Nanobody substitutions against a Morganellaceae GGDEF domain

This site on a GGDEF domain-containing protein from Morganellaceae posed a problem of mixed chemistry. Its helices and strands presented nonpolar side chains close to both acids and lysines, so a binder had to cover an oily surface while accommodating charges of either sign. All structures and binding outcomes here are computed predictions, and none came from an assay.

Target sequence: MLLEDRFEQLKRHLNRNKSNQESTFNIVFIDLNNFKIINDTHGHAFGDKSRISFAKALHESIREEDTASRISGDEFVLLLEQQDHPLDVSLFFERLDKNVARQLKENNCPIKLEYSFGLATYPNDGESLKSLLHVADNRMYDMKKQPKQ

Starting nanobody: QVQLQESGGGLVQPGGSLRLSCAASGRTGRTYDTGWFRQAPGKGREFVASIFELVGSTDYTDSVKGRFTISRDNAKNTMYLQMNNLKPEDTATYYCARATRIVDETRPENYDHWGQGTQVTVSS

The two are predicted to dock like this:
Amino acid sequence: MLLEDRFEQLKRHLNRNKSNQESTFNIVFIDLNNFKIINDTHGHAFGDKSRISFAKALHESIREEDTASRISGDEFVLLLEQQDHPLDVSLFFERLDKNVARQLKENNCPIKLEYSFGLATYPNDGESLKSLLHVADNRMYDMKKQPKQ
Amino acid sequence: QVQLQESGGGLVQPGGSLRLSCAASGRTGRTYDTGWFRQAPGKGREFVASIFELVGSTDYTDSVKGRFTISRDNAKNTMYLQMNNLKPEDTATYYCARATRIVDETRPENYDHWGQGTQVTVSS
């Protein structure tokens, strides 16, 4: 199912279920850092294994109601639901980091695979897919320009 | 660096059709919006149409909806603008452009790479 179709399905679901006025969902844009350097240093086969490890970790980290879409080899978009309880963004990324490290070890990729992300929240950050992706991309871009934290 | 080259412009009678092409060459890099703009004498660049590359969705300014169709051929790294039922007010220099960030596609200042333009003249 295309990302846009999943976005509109989730948006329609939340709009029909208006009894929970705090219901939101998040769009997360993720980009793998320095992946060209990984390919140049270790070769493309190693880079492919690293991307596969990340994708597996990502799917292990989301819930059944969440959606993950790969936009390119290095870029991903997530739709994360928060209908009943606020999603704790830091706990999600802690879980992702643990799953990435485990997947890399299991696939014999002894590297630290870093990523940048930006998060936008429907509806507060926008109501269309493109406007939310714009906000998420800007936040991801700002993360890439900051000193590592 | 990416270089963009438009082609397919010309002189056409009202009601006629043209297909514009925008060929990209060199290092194309990441692109999130690919669009067409036009500029009539004495005016700024006006948004015509775009493709949002992440999902393939298209957008059009109101005056061209139903008459113009934007498309692309990834194998040829080429974008097209099919212009049907052309009107004298469509007369302008047409430019293709690419944005390397996810942006408001209707604003020319948000685009990083531009072609040199191709003239479209619709006259009786």

Residues are numbered sequentially along each chain, without an antibody numbering scheme. Every substitution was made in the nanobody, and each design was compared with the baseline, the best design up to that point.

Design 1. Y32K, in CDR1, was predicted to bind far better than the starting nanobody. The tyrosine had lain against the target's F29 and hydrogen-bonded to its E75. Lysine kept the F29 contact and formed a salt bridge with E75, so the gain probably came from giving that acid a charged partner. Y32K entered the baseline.

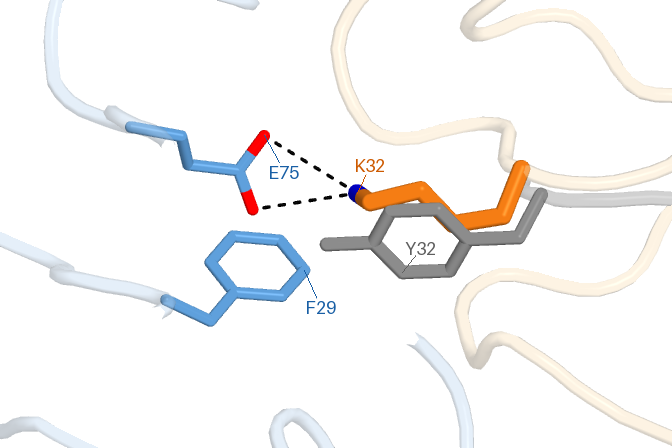
Y32K beside target F29 and E75, with the old side chain in gray, the new one in orange and target residues in blue. The close-ups each come from a single predicted structure, whose polar contacts are dashed; a bond that most other predictions lack is treated as absent in the text.

Design 2. With K32Y/I102V, predicted binding was far worse, and the pair was dropped. In the baseline, K32 paired with target E75, while I102 in CDR3 rested against target F29, K130, L133, H134 and D137. The variant could not be placed reliably on the target. Undoing the lysine could account for much of the loss, leaving the effect of the smaller valine unresolved.

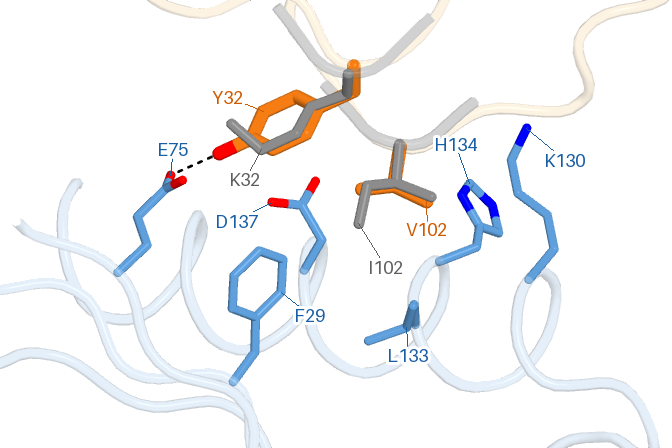
K32Y/I102V with target F29, E75, K130, L133, H134 and D137.

Design 3. R27G left predicted binding about the same. Neither arginine nor glycine at this CDR1 position held a steady contact with the target, which was consistent with so little changing when a long, charged side chain was removed. The baseline kept R27.

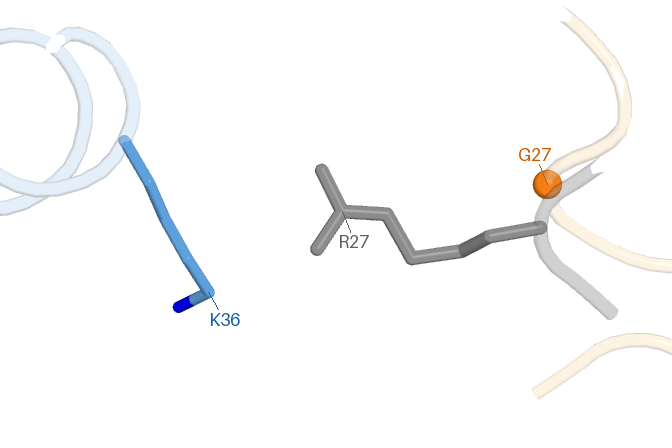
R27G with target K36.

Design 4. E105Q, in CDR3, was predicted to bind about as well as the baseline and was not carried forward. The glutamate's salt bridge to target K130 became a hydrogen bond from the neutral amide. A charge here appeared dispensable, perhaps because the nanobody's D33 also paired with that lysine.

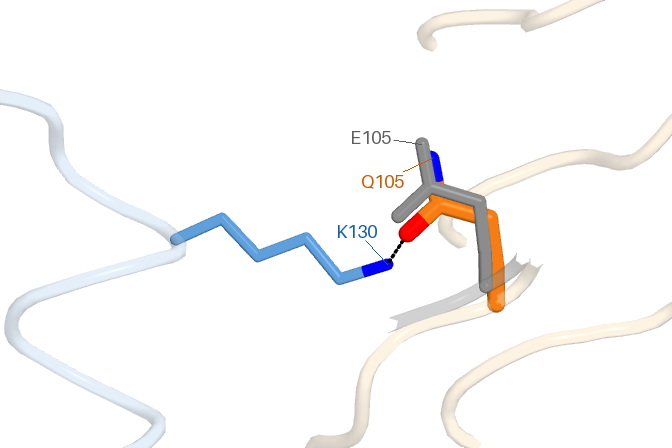
E105Q with target K130.

Design 5. The CDR2 pair F52L/L54M was predicted to bind worse and was set aside. F52 had touched target K130 and L133, whereas leucine reached only K130. Methionine kept the contact of L54 with target I71 and added F29 and L133. Nearby, the nanobody's V55 moved from target E4 to L3 and L129, and its S57 gained a hydrogen bond to E4. Losing the aromatic ring may have outweighed these additions, but the substitutions were not tested separately.

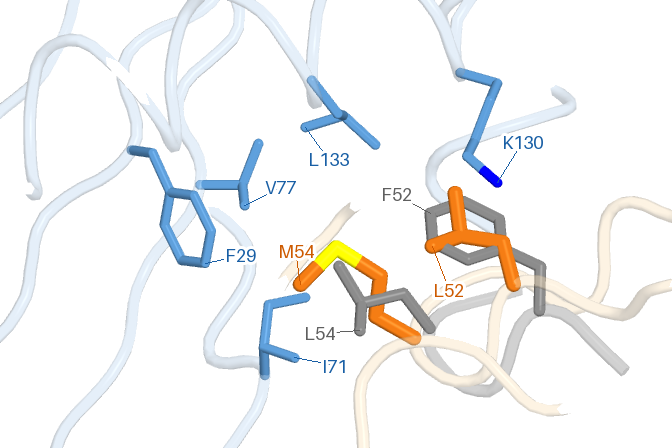
F52L/L54M with target F29, I71, V77, K130 and L133.

Design 6. I102F was predicted to bind better. Like isoleucine, phenylalanine contacted target F29, L133 and D137, but it also reached I71 and no longer lay against K130 or H134. Its backbone hydrogen bond shifted from H134 to D137. Elsewhere, the nanobody's F52 lost contact with target L133, its V103 lost a backbone hydrogen bond to target K130, and its R30 was no longer close to the like-charged target K144. The larger ring plausibly filled the nonpolar patch more completely, and I102F joined the baseline.

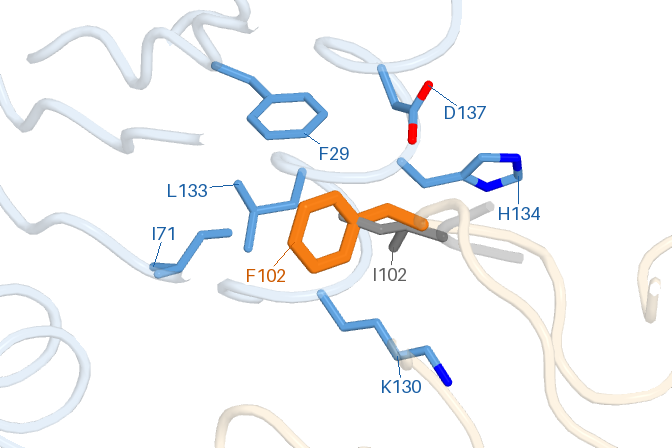
I102F with target F29, I71, K130, L133, H134 and D137.

Design 7. F102H gave a design predicted to bind far worse, so phenylalanine stayed. No dependable binding arrangement emerged to compare with the ring's contacts on target F29, I71, L133 and D137. Histidine is aromatic but smaller and more polar, and its nitrogens were probably a poor match for this largely hydrocarbon surface.

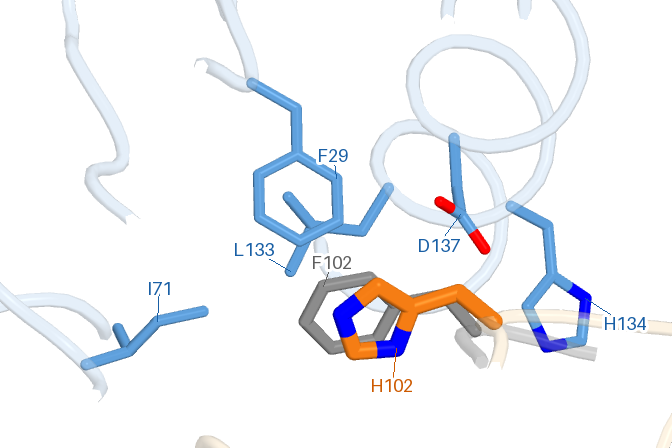
F102H with target F29, I71, L133, H134 and D137.

Design 8. Predicted binding was worse with F52Y, which was not kept. Both rings lay against target K130, so the contacts did not explain the difference. One possibility was that the added hydroxyl lost access to water without finding a partner.

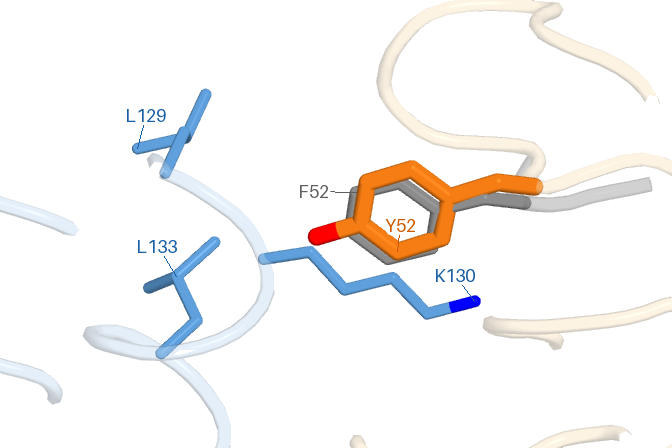
F52Y with target L129, K130 and L133.

Design 9. D33E/E105D, which lengthened an acid in CDR1 and shortened one in CDR3, was predicted to bind better. E33 preserved the salt bridge to target K130, while D105 gave up that bridge and had no steady target contact. The nanobody's D104 newly touched and hydrogen-bonded to target S131, although its R30 again came near target K144. The acids may have settled into a more favorable arrangement, but neither substitution could be credited alone. Both went into the baseline.

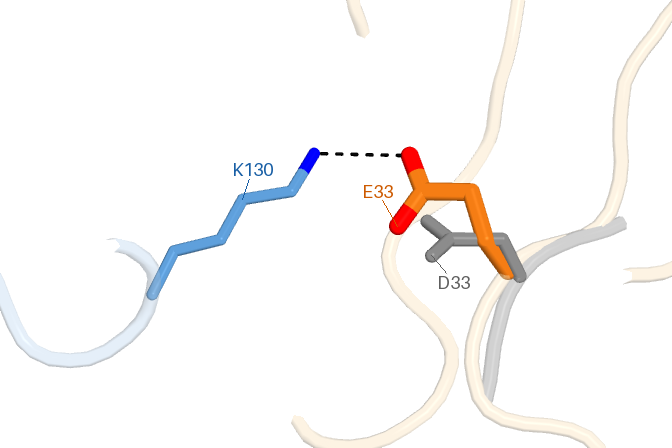
D33E with target K130.

Design 10. D104W, in CDR3, was predicted to bind worse. Aspartate had sat against target S131 and H134 and hydrogen-bonded to S131. Tryptophan touched the same residues but lacked the hydrogen bond, suggesting that bulk could not replace a polar interaction at this spot. D104 was retained.

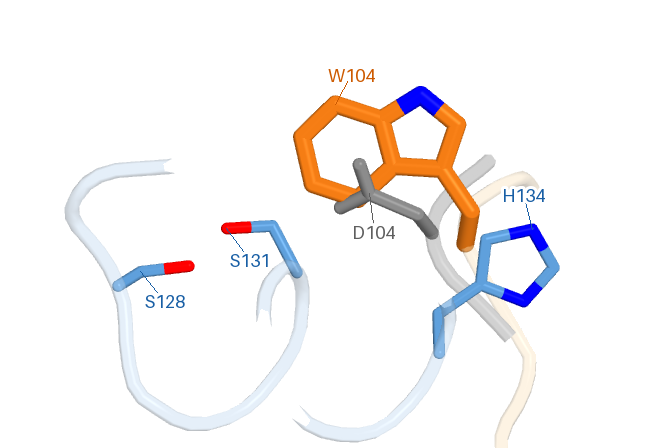
D104W with target S128, S131 and H134.

Design 11. For V55R/D104N the prediction was far worse binding, and the baseline stood. Arginine kept the valine's contact with target E4 and added a salt bridge to it. Asparagine remained against target S131 and H134 without the hydrogen bond to S131, and the nanobody's L54 lost contact with target I71. The new charge pair apparently did not offset those losses, though the share due to each substitution was unknown.

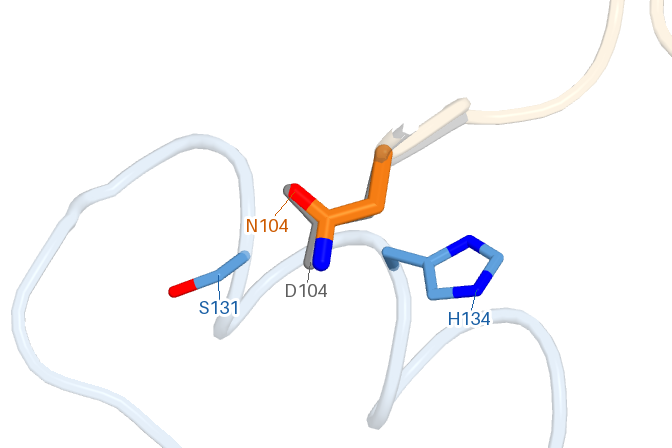
D104N with target S131 and H134.

Design 12. K32V/V55N was predicted to bind far worse and was discarded. K32 had formed a salt bridge with target E75 and V55 had rested on target E4, but the variant's position on the target was too uncertain to assign contacts. Valine cannot pair with an acid, making the lost lysine a likely cause, although V55N may also have contributed.

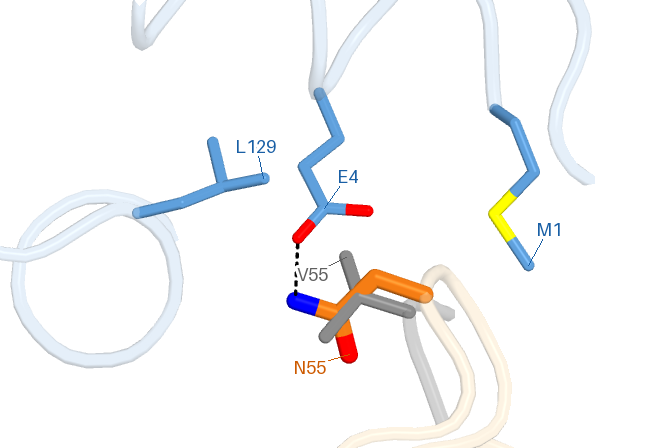
V55N with target M1, E4 and L129.

Design 13. F52Q made predicted binding far worse and was not adopted. Phenylalanine had lain against target K130, whereas glutamine only grazed L133. Together with the leucine and tyrosine variants, this suggested a preference for a flat, wholly nonpolar ring, which can rest along the hydrocarbon part of a lysine.

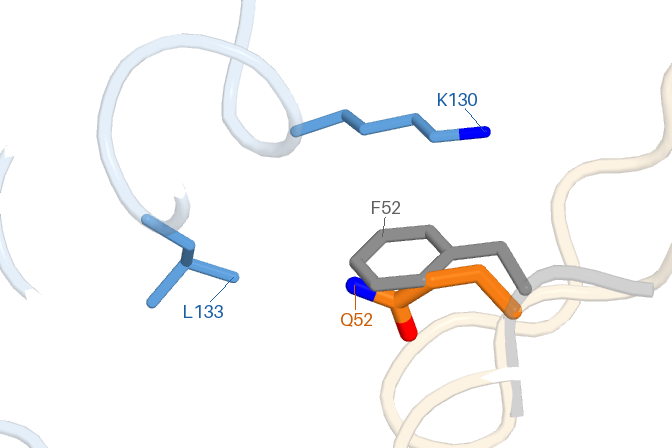
F52Q with target K130 and L133.

Design 14. The CDR3 substitution R101L was predicted to bind far worse, so arginine remained. It had formed a salt bridge with target D137, hydrogen-bonded to N138 and lain against D137 and Y141. Leucine kept only a simple contact with D137. This face of the helix probably needed the reach, charge and hydrogen-bond donors of arginine.

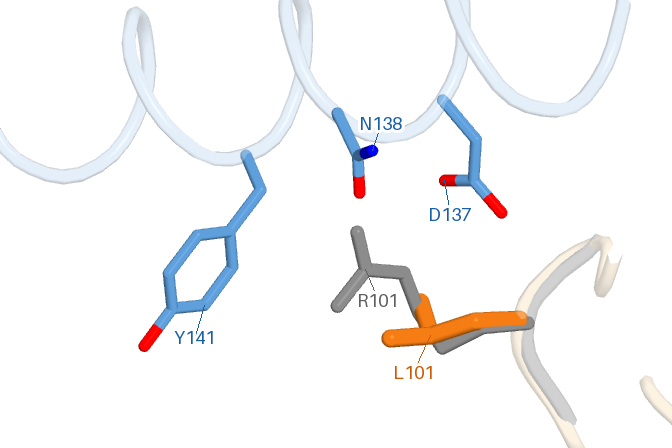
R101L with target D137, N138 and Y141.

Design 15. V103N, also in CDR3, made no clear difference to predicted binding. Valine and asparagine each only brushed target K130 and H134. The neighboring nanobody residue D104 lost its contact and hydrogen bond with target S131, which cautioned against treating that bond as essential. The baseline kept V103.

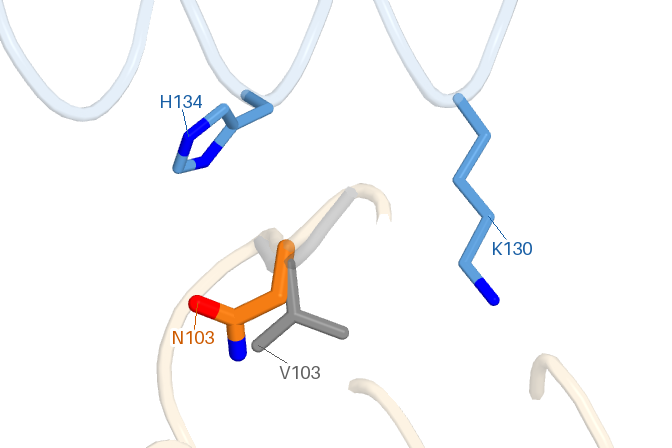
V103N with target K130 and H134.

The best design overall was design 9, carrying Y32K/D33E/I102F/E105D. It was predicted to bind far better than the starting nanobody, and its interface was modelled with confidence.

Final nanobody: QVQLQESGGGLVQPGGSLRLSCAASGRTGRTKETGWFRQAPGKGREFVASIFELVGSTDYTDSVKGRFTISRDNAKNTMYLQMNNLKPEDTATYYCARATRFVDDTRPENYDHWGQGTQVTVSS

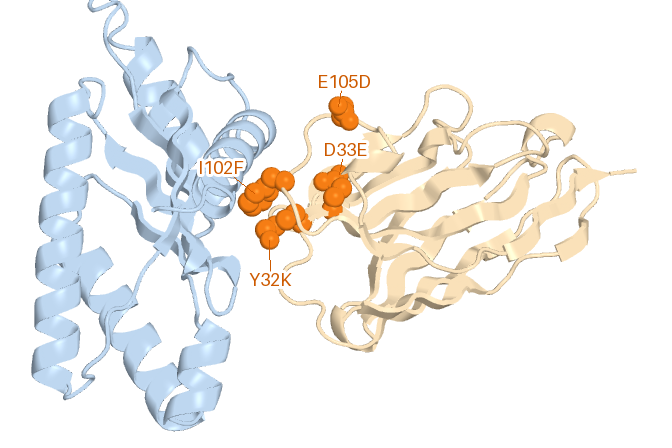
The final complex, with the target in pale blue, the nanobody in pale orange and side chains that differ from the start as orange spheres.

For this target, the predictions favored a nonpolar center with matched charges around it. Phenylalanine was preferred at nanobody position 102, over target F29, I71 and L133, and at position 52, against target K130, with the nanobody's L54 also covering I71. Positive side chains were favored opposite the target's acids: lysine at 32 for E75, and arginine at 101 for D137 and the nearby N138 and Y141. The nanobody's R30 bridged to target D31, D74 and E75, but was never varied. An acid at 33 paired with target K130, and aspartate at 104 was preferred beside target S131 and H134. Positions 27, 103 and 105 tolerated the changes tried.

The predictions argued against polar groups at 52 or 102, loss of the positive charge at 32 or 101, and a bulky ring at 104. They also gave no reason to accept new contacts from CDR2 at the expense of existing ones, since the designs that made that trade were predicted to bind worse.